Engineer: The target is a nuclear receptor domain-containing protein from Vespinae, possibly just one domain: MGTGDRLLDILCGVCGDRSSGKHYGIYSCDGCSGFFKRSIHNHREYTCKAQGALKGRCPIDKTHRNQCRACRLAKCFKVKMNKEEEKVD
The starting nanobody, numbered sequentially like the target, is: QVQLQESGGGLVQPGGSLRLSCAASGSIAGINLLGWYRQPPGKQREWVATILRLGPRIYADSVKGRFAISRDNAKNTVYLQMNDLKPEDTAVYYCNAEDLYLNSWGQGTQVTVSS

In silico complex, binder last:
């Protein structure tokens, strides 16, 4: 049952969490799809607070995705999330 | 493939301002990530700011409130307005255009902030 869920998992292209389907053109979790939606709808401006070698390169995974919104949003665009592509599944 | 050329660097006193320009050889309207990086003397290149295709802007904390990135798609140009410059902003500044299949860099423009 629980193990079967993991056999069906397609990973979020942004953070590697479980995908809930295609959102904005890529497989993504509800967290990253909602984050993308809010960020582009509200024209949000984010700042990366990391220092040194991590500046602009914060890890974006299930456990760290909320630590840097700037890097999370950049990752959304890098994996080609697209406002014009709604959920198709 | 897009070619990028930076301009607008120079010598400026602390507290001063400069506006950097990055002219592209082709259309920038569809490029997902347009940004500025800098390489301080003796250090590795570090990210400064990015403007995303749909308009959102993101910044390194060290430049928040002092630097503003913008783009003019009609002129195929990206800008970095730098205000309240500090000696630690001294670096070669590079323009970057990045997408799934694109990672283009300019040759850089020197910014020196010194008394």
């Amino acid at each position: 049952m629980g193990t079967g869920d993991r056999l069906l998992d397609i990973l979020c292209g942004v953070c590697g969490d479980r995908s809930s389907g295609k959102h904005y053109g890529i497989y993504s979790c509800d967290g990253c799809s909602g984050f993308f939606k809010r960020s582009i709808h509200n024209h949000r401006e984010y700042t990366c607070k990391a220092q040194g070698a991590l500046k602009g390169r914060c890890p974006i995974d299930k456990t760290h995705r909320n630590q840097c919104r700037a890097c999370r949003l950049a990752k959304c665009f890098k994996v080609k999330m697209n406002k014009e592509e709604e959920k198709v599944d | 493939q897009v070619q990028l050329q930076e301009s607008g660097g120079g010598l400026v006193q602390p507290g001063g301002s400069l506006r950097l320009s990055c002219a592209a050889s082709g259309s920038i309207a569809g490029i997902n990530l347009l940004g500025w990086y800098r390489q301080p003397p003796g250090k590795q290149r570090e990210w400064v700011a990015t403007i995303l295709r749909l308009g959102p802007r993101i910044y390194a904390d060290s430049v928040k409130g002092r630097f503003a990135i913008s783009r003019d798609n009609a002129k195929n140009t990206v800008y970095l307005q730098m205000n309240d410059l500090k000696p630690e902003d001294t670096a070669v500044y590079y323009c970057n255009a990045e997408d799934l299949y694109l990672n283009s860099w300019g040759q850089g423009t020197q910014v020196t902030v010194s008394s």

Analyst: All structures and binding outcomes here are computed predictions, not laboratory measurements.

Engineer: Suppose the binder gets tryptophan in place of Leu33 and valine in place of Arg57. What happens?

Analyst: Predicted binding decreases. Leu33, in CDR1, rests against the target's helical Ala74, Phe77 and Lys78, while Arg57, in CDR2, hydrogen-bonds backbone to backbone with target Tyr46. Tryptophan may crowd the helix, but the variant has no reliable pose to check.

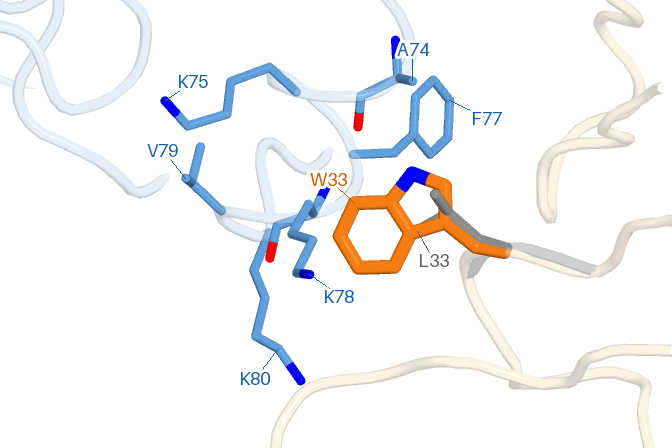
Tryptophan in place of Leu33, overlaid on the earlier pose near target Ala74, Phe77 and Lys78, with the old side chain gray, the new orange and target residues blue. Only one of the repeated predictions is pictured each time, with dashes for its possible hydrogen bonds; some don't hold up in repeat predictions, and the text doesn't count them.

Engineer: How does phenylalanine in place of Leu33, with serine in place of Arg57 and glutamine in place of Leu100, rank?

Analyst: Below the starting design, still the current lead, in predicted binding. Arg57 lies against target Glu45, and CDR3's Leu100 against target Lys80. Smaller or more polar replacements could loosen that packing, though the new placement is uncertain.

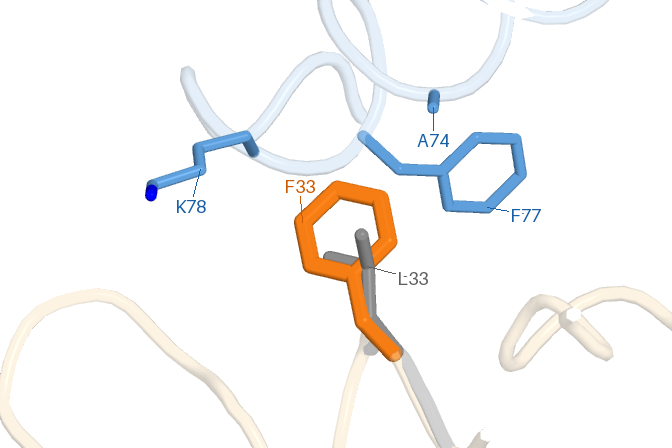
Phenylalanine in place of Leu33, overlaid on the earlier pose beside target Ala74, Phe77 and Lys78.

Engineer: Does phenylalanine in place of both Leu33 and Leu52 reduce binding?

Analyst: Yes, the prediction is weaker. Both leucines touch target Phe77, and Leu52, in CDR2, also meets target Leu73. Two rings might overfill that shared surface, but no dependable pose emerges.

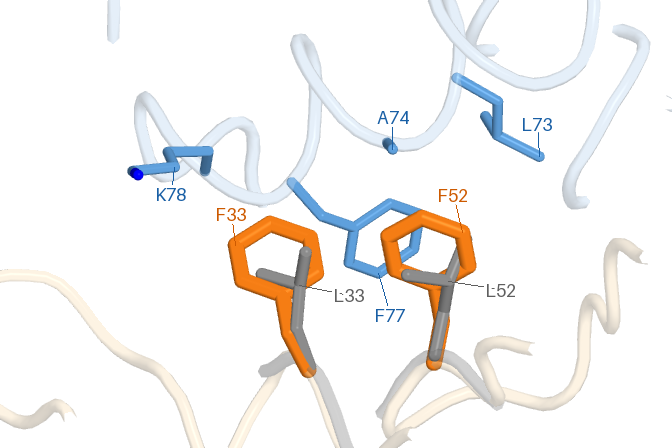
Phenylalanine in place of Leu33 and Leu52, overlaid on the earlier pose near target Leu73 and Phe77.

Engineer: What do phenylalanine in place of Leu54 and tyrosine in place of Arg57 do to the complex?

Analyst: They are predicted to weaken it, leaving the pose unsettled. Leu54, in CDR2, nestles against target Ile40, Phe77 and Lys83. Added bulk there, or losing arginine's charge beside target Glu45, could be responsible.

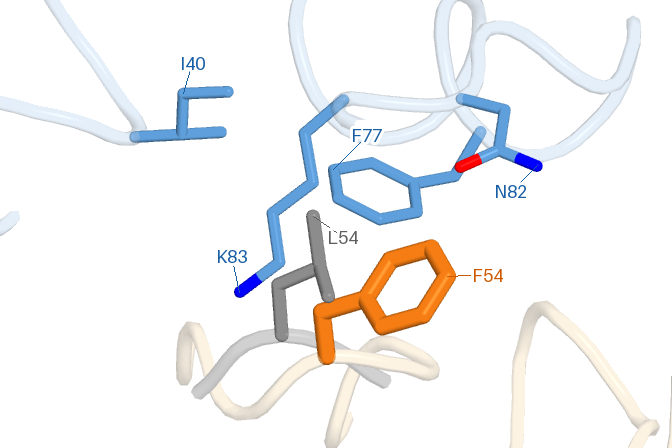
Phenylalanine in place of Leu54, with target Ile40, Phe77 and Lys83.

Engineer: What if we introduce glycine in place of Leu33 and methionine in place of Ile58?

Analyst: Expected binding drops. Glycine removes the side chain covering the helix, and flexible methionine replaces a branched CDR2 residue fitted against target Tyr46, Ala70 and Ala74. Without a trustworthy pose, either remains suspect.

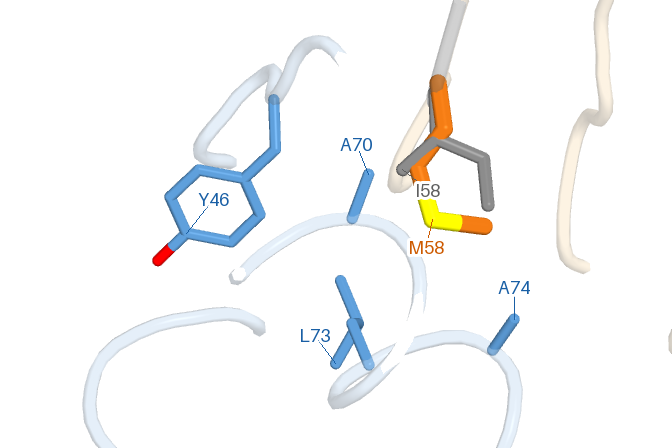
Methionine in place of Ile58, overlaid on the earlier pose near target Tyr46, Ala70 and Ala74.

Engineer: Where do phenylalanine in place of Leu52, lysine in place of Arg53 and phenylalanine in place of Leu100 rank?

Analyst: Below the current lead, computationally, with no clear docking. Leu52 and Arg53 both lean on target Phe77, and Leu100 on target Lys80. Phenylalanine at 52 again accompanies a loss, perhaps through crowding, but never appears alone.

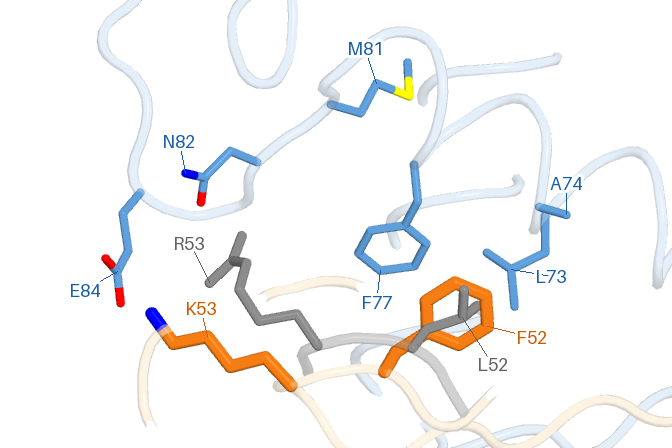
Phenylalanine in place of Leu52 and lysine in place of Arg53, near target Leu73 and Phe77.

Engineer: Do serine in place of Gly55 and phenylalanine in place of Tyr59, both in CDR2, reduce binding?

Analyst: No, predicted binding increases, and this becomes the current lead. Neither glycine nor serine holds a steady contact. Phe59 retains the backbone hydrogen bonds to the target's strand residues Tyr46 and Cys48, and binder Pro56 gains packing on target Phe77. Serine may steady the loop, though credit can't be divided.

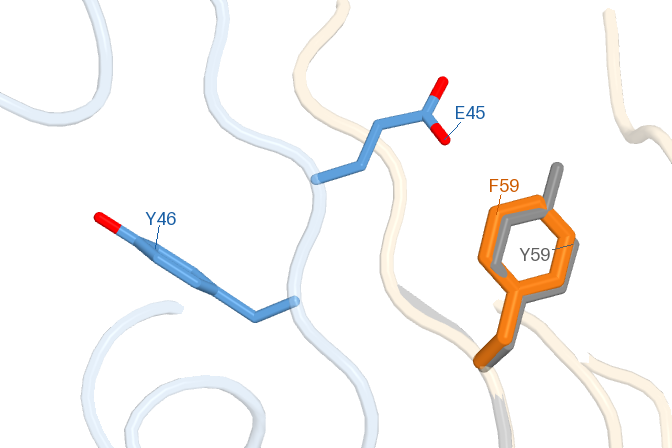
Phenylalanine in place of Tyr59, beside target Glu45 and Tyr46.

Engineer: How do valine in place of Ile58 and methionine in place of Leu100 affect the complex's strength?

Analyst: They weaken it greatly in the prediction. Valine keeps target Ala70 but loses Tyr46 and Ala74. Met100 gains a backbone hydrogen bond to target Lys78, which leucine only grazed. The likeliest cost is the packing lost by shortening residue 58.

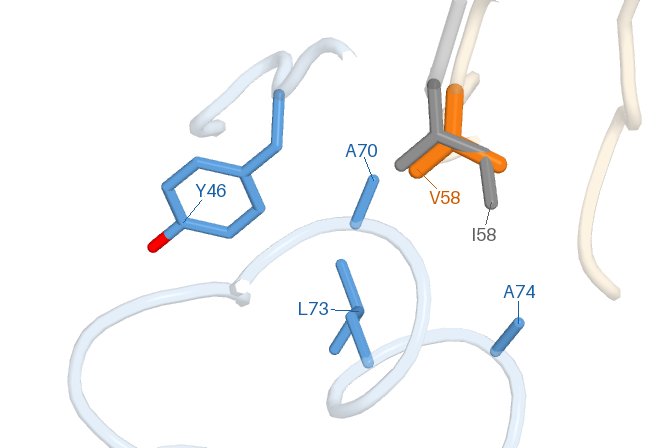
Valine in place of Ile58, with target Tyr46, Ala70 and Ala74.

Engineer: Say we put aspartate in place of Leu54 and glutamate in place of Leu100. What happens?

Analyst: Modelled binding increases, making this the current lead. Asp54 gives up target Ile40 but keeps Phe77 and Lys83. Glu100 settles against target Lys80, and binder Asn32 gains a hydrogen bond to target Phe77's backbone. Acids plausibly suit these lysines, although neither forms a salt bridge here.

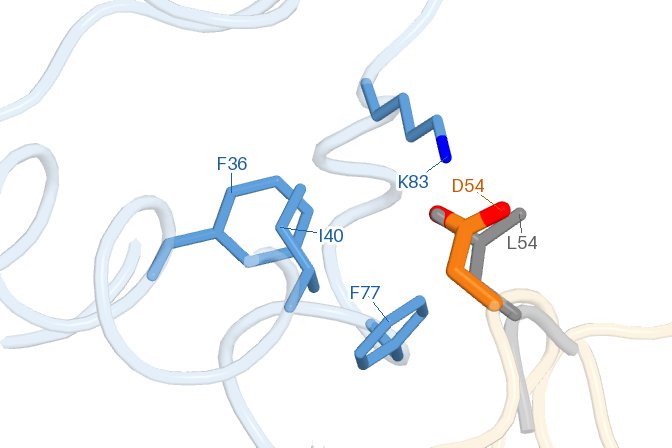
Aspartate in place of Leu54, near target Ile40, Phe77 and Lys83.

Engineer: How should alanine in place of Pro56, with phenylalanine in place of Asp99, be ranked?

Analyst: Far below the current lead in predicted binding, with no convincing pose. Pro56 sits against target Ile40, Leu73 and Phe77, and CDR3's Asp99 forms a salt bridge with target Lys80. The changes remove that charge pair and a ring that probably braces CDR2.

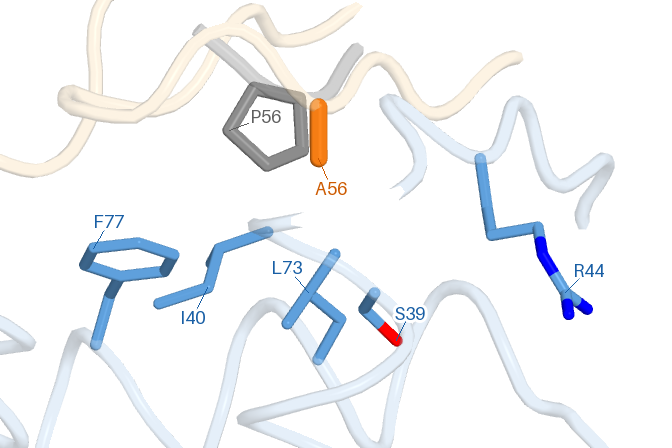
Alanine in place of Pro56, near target Ile40, Leu73 and Phe77.

Engineer: Do lysine in place of Asp54 and tyrosine in place of Asp99 reduce binding?

Analyst: Yes, predicted binding falls sharply, and the placement becomes unreliable. Lysine puts positive charge where aspartate met target Lys83, so repulsion is plausible. Tyrosine also cannot keep the salt bridge to target Lys80.

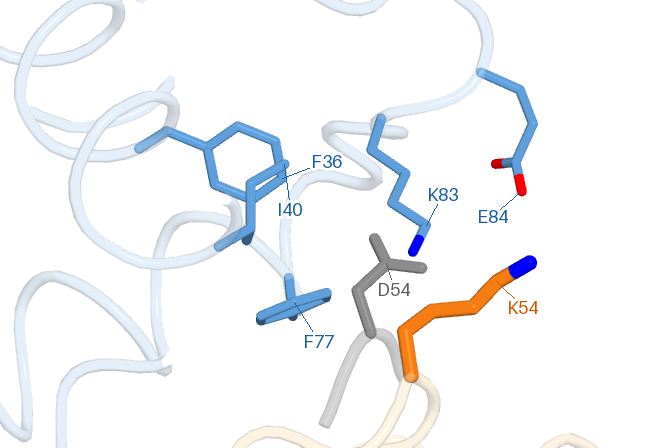
Lysine in place of Asp54, near target Phe77, Lys83 and Glu84.

Engineer: What do tyrosine in place of Arg53, methionine in place of Ile58 and tryptophan in place of Phe59 do?

Analyst: They leave the computed complex much weaker, without a firm pose. Arg53 touches target Phe77, while Ile58 and Phe59 line the strand around target Tyr46. Replacing Ile58 again accompanies a loss, suggesting its shape matters.

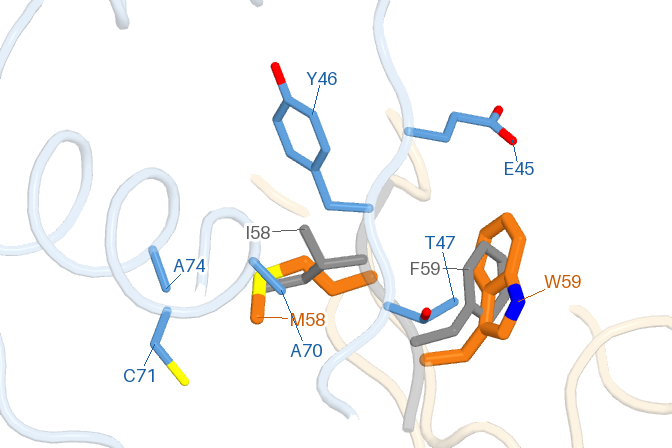
Tryptophan in place of Phe59 and methionine in place of Ile58, near target Glu45, Tyr46 and Ala70.

Engineer: What happens with phenylalanine in place of Leu33 and leucine in place of Phe59?

Analyst: Predicted binding stays about level, so the current lead stands. Phe33 adds target Ala74 to its Phe77 and Lys78 contacts, so the ring can fit. Leu59 preserves the backbone bonds, which need no aromatic side chain. Binder Arg57 gains a backbone bond to target Arg44, while binder Asn32 loses its hydrogen bond.

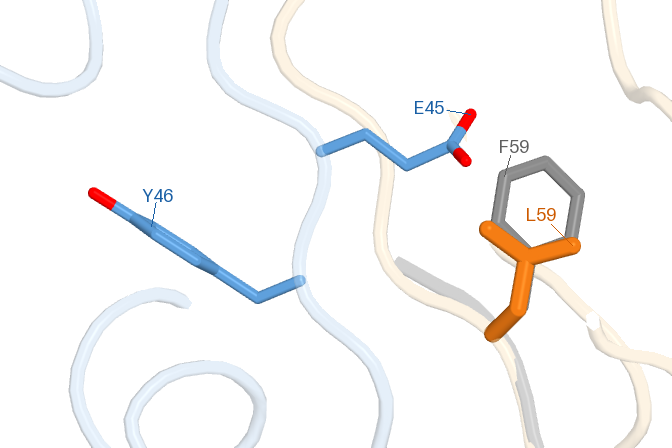
Leucine in place of Phe59, beside target Glu45 and Tyr46.

Engineer: Where does lysine in place of Asp54, with glutamate in place of Asp99, rank?

Analyst: Far below the current lead, as modelled, and the pose is doubtful. Glutamate preserves the negative charge facing target Lys80, which points suspicion toward lysine beside target Lys83. Glutamate's extra length could still contribute.

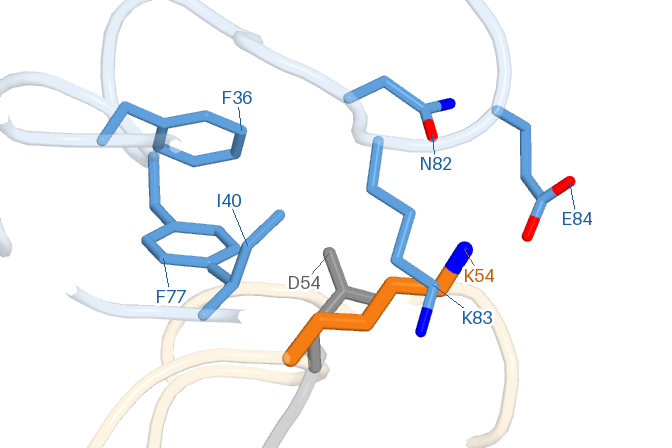
Lysine in place of Asp54, overlaid on the earlier pose near target Phe77 and Lys83.

Engineer: Do methionine in place of Leu33, glycine in place of Arg53 and tyrosine in place of Asp99 reduce binding?

Analyst: No, expected binding rises, and this is now the current lead. Met33 keeps target Phe77 and Lys78. Gly53 only brushes Phe77, and Tyr99 scarcely reaches target Lys80, so that salt bridge is dispensable here.

Binder Asp54 trades its packing for a salt bridge with target Lys83, Ser55 hydrogen-bonds to target His43, and Leu52 reaches target Ala74, though Asn32's hydrogen bond goes. Glycine may let CDR2 resettle, but no change is isolated.

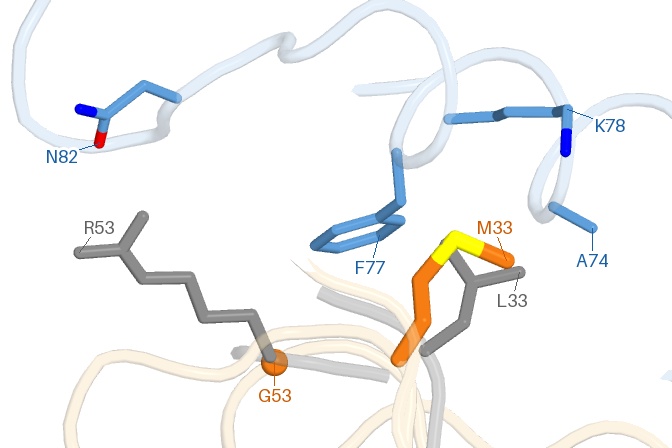
Methionine in place of Leu33 and glycine in place of Arg53, near target Phe77 and Lys78.

Engineer: What do phenylalanine in place of Asp54, threonine in place of Ser55 and glutamine in place of Arg57 do to the complex?

Analyst: They weaken it severely in the prediction, and no credible pose remains. Phenylalanine cannot form the salt bridge to target Lys83, threonine may crowd target His43, and glutamine removes positive charge beside target Glu45.

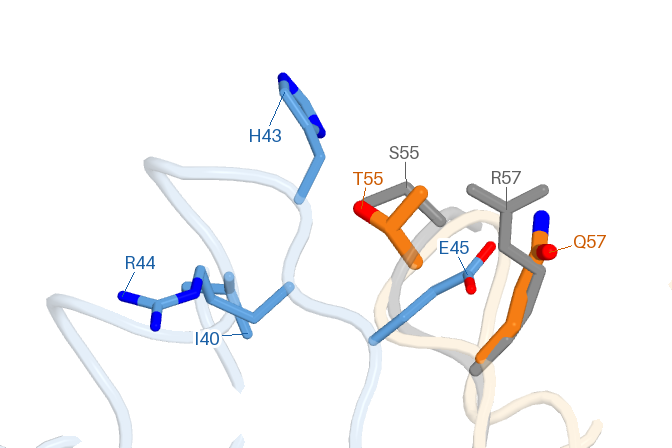
Glutamine in place of Arg57 and threonine in place of Ser55, overlaid on the earlier pose near target His43 and Glu45.

Engineer: Suppose we use glutamate in place of Asp54, phenylalanine in place of Arg57 and tryptophan in place of Phe59?

Analyst: Predicted binding decreases steeply. Glu54 loses the salt bridge to target Lys83, so charge alone seems insufficient. Phe57 still touches target Glu45 but loses the backbone bonds to Arg44 and Tyr46. Trp59 keeps its own and adds target Thr47, while binder Pro56 slips off target Leu73 and binder Asp61 off Thr47.

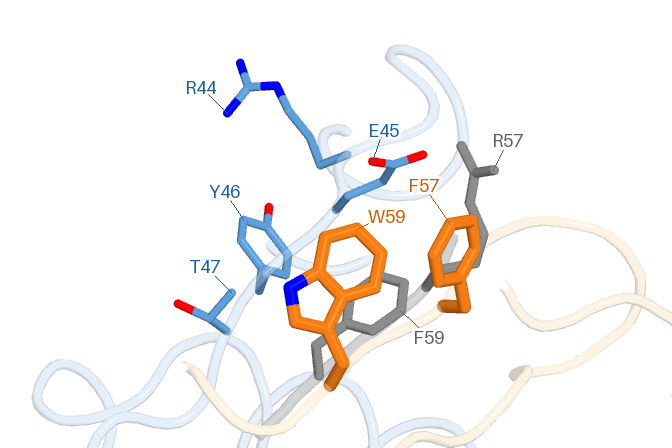
Tryptophan in place of Phe59 and phenylalanine in place of Arg57, along target Arg44 to Thr47.

Engineer: How do glutamate in place of Met33 and methionine in place of Phe59 rank?

Analyst: Far below the current lead in predicted binding, with uncertain placement. Met33 covers target Phe77 and Lys78, and Phe59 lies against target Glu45. Since leucine is tolerated at 59, charge against the nonpolar Phe77 seems the likelier problem.

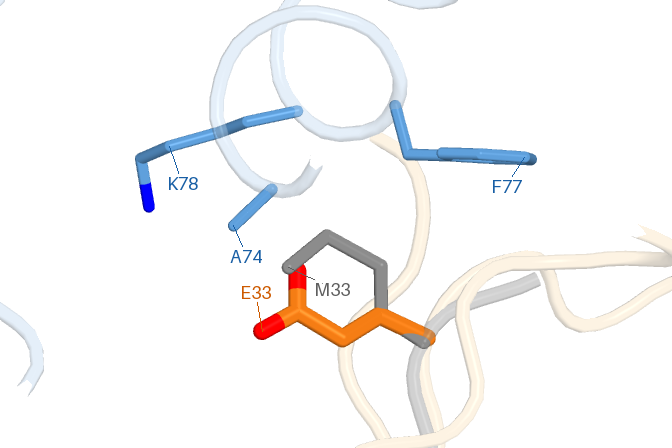
Glutamate in place of Met33, overlaid on the earlier pose beside target Ala74, Phe77 and Lys78.

Engineer: Do methionine in place of Gly53 and glutamine in place of Pro56 reduce binding?

Analyst: Yes, heavily, according to the prediction, which finds no secure pose. Methionine restores bulk near target Phe77, and glutamine replaces the rigid ring against target Ile40 and Leu73. Either could distort CDR2.

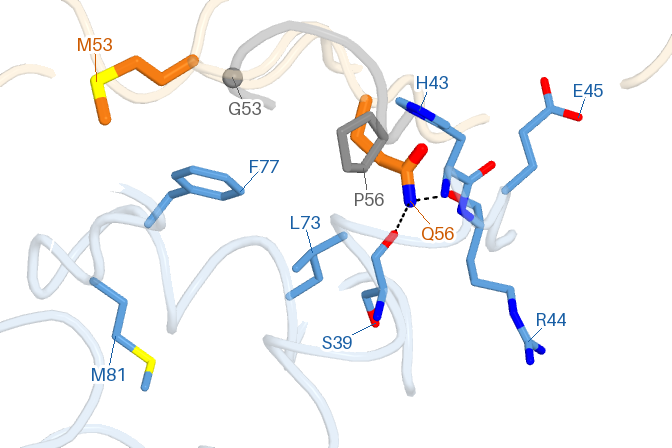
Glutamine in place of Pro56 and methionine in place of Gly53, near target His43, Leu73 and Phe77.

Engineer: Which design is best overall?

Analyst: The one carrying Met33, Gly53, Asp54, Ser55, Phe59, Tyr99 and Glu100. Its interface is confidently modelled, and its predicted binding far exceeds the start's. Its sequence is: QVQLQESGGGLVQPGGSLRLSCAASGSIAGINMLGWYRQPPGKQREWVATILGDSPRIFADSVKGRFAISRDNAKNTVYLQMNDLKPEDTAVYYCNAEYEYLNSWGQGTQVTVSS

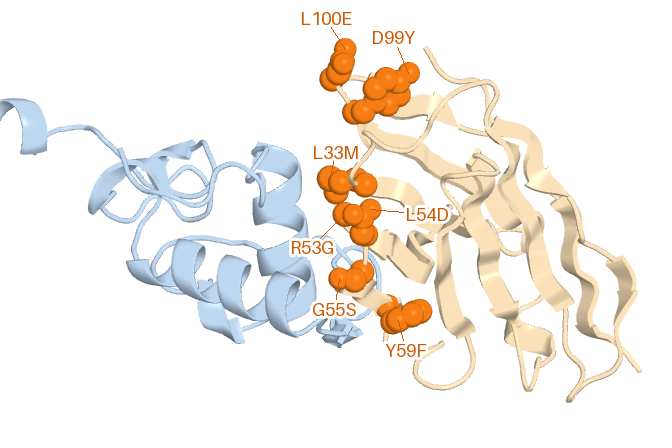
The whole final complex, with the target pale blue, the binder pale orange and changed side chains as orange spheres.

Engineer: What does this target want from a binder?

Analyst: The predictions favor nonpolar side chains over its Ile40, Ala70, Leu73, Ala74 and Phe77: methionine, leucine or phenylalanine at binder position 33, plus Leu52, Pro56 and Ile58. They favor backbone pairing from binder Arg57, Phe59 and Asp61 along target Arg44 to Cys48, with leucine tolerated at 59 and framework Trp47 covering target Cys48.

Around that core, they favor a short acid at 54 for target Lys83, serine at 55 for target His43, and binder Glu46 and Glu98 for target Lys55 and Lys78. Binder positions 53 and 99 need little contact.

They disfavor lysine at 54, glutamate or glycine at 33, phenylalanine at 52, and replacing Pro56, Arg57 or Ile58, although every such warning comes from changes made in combination.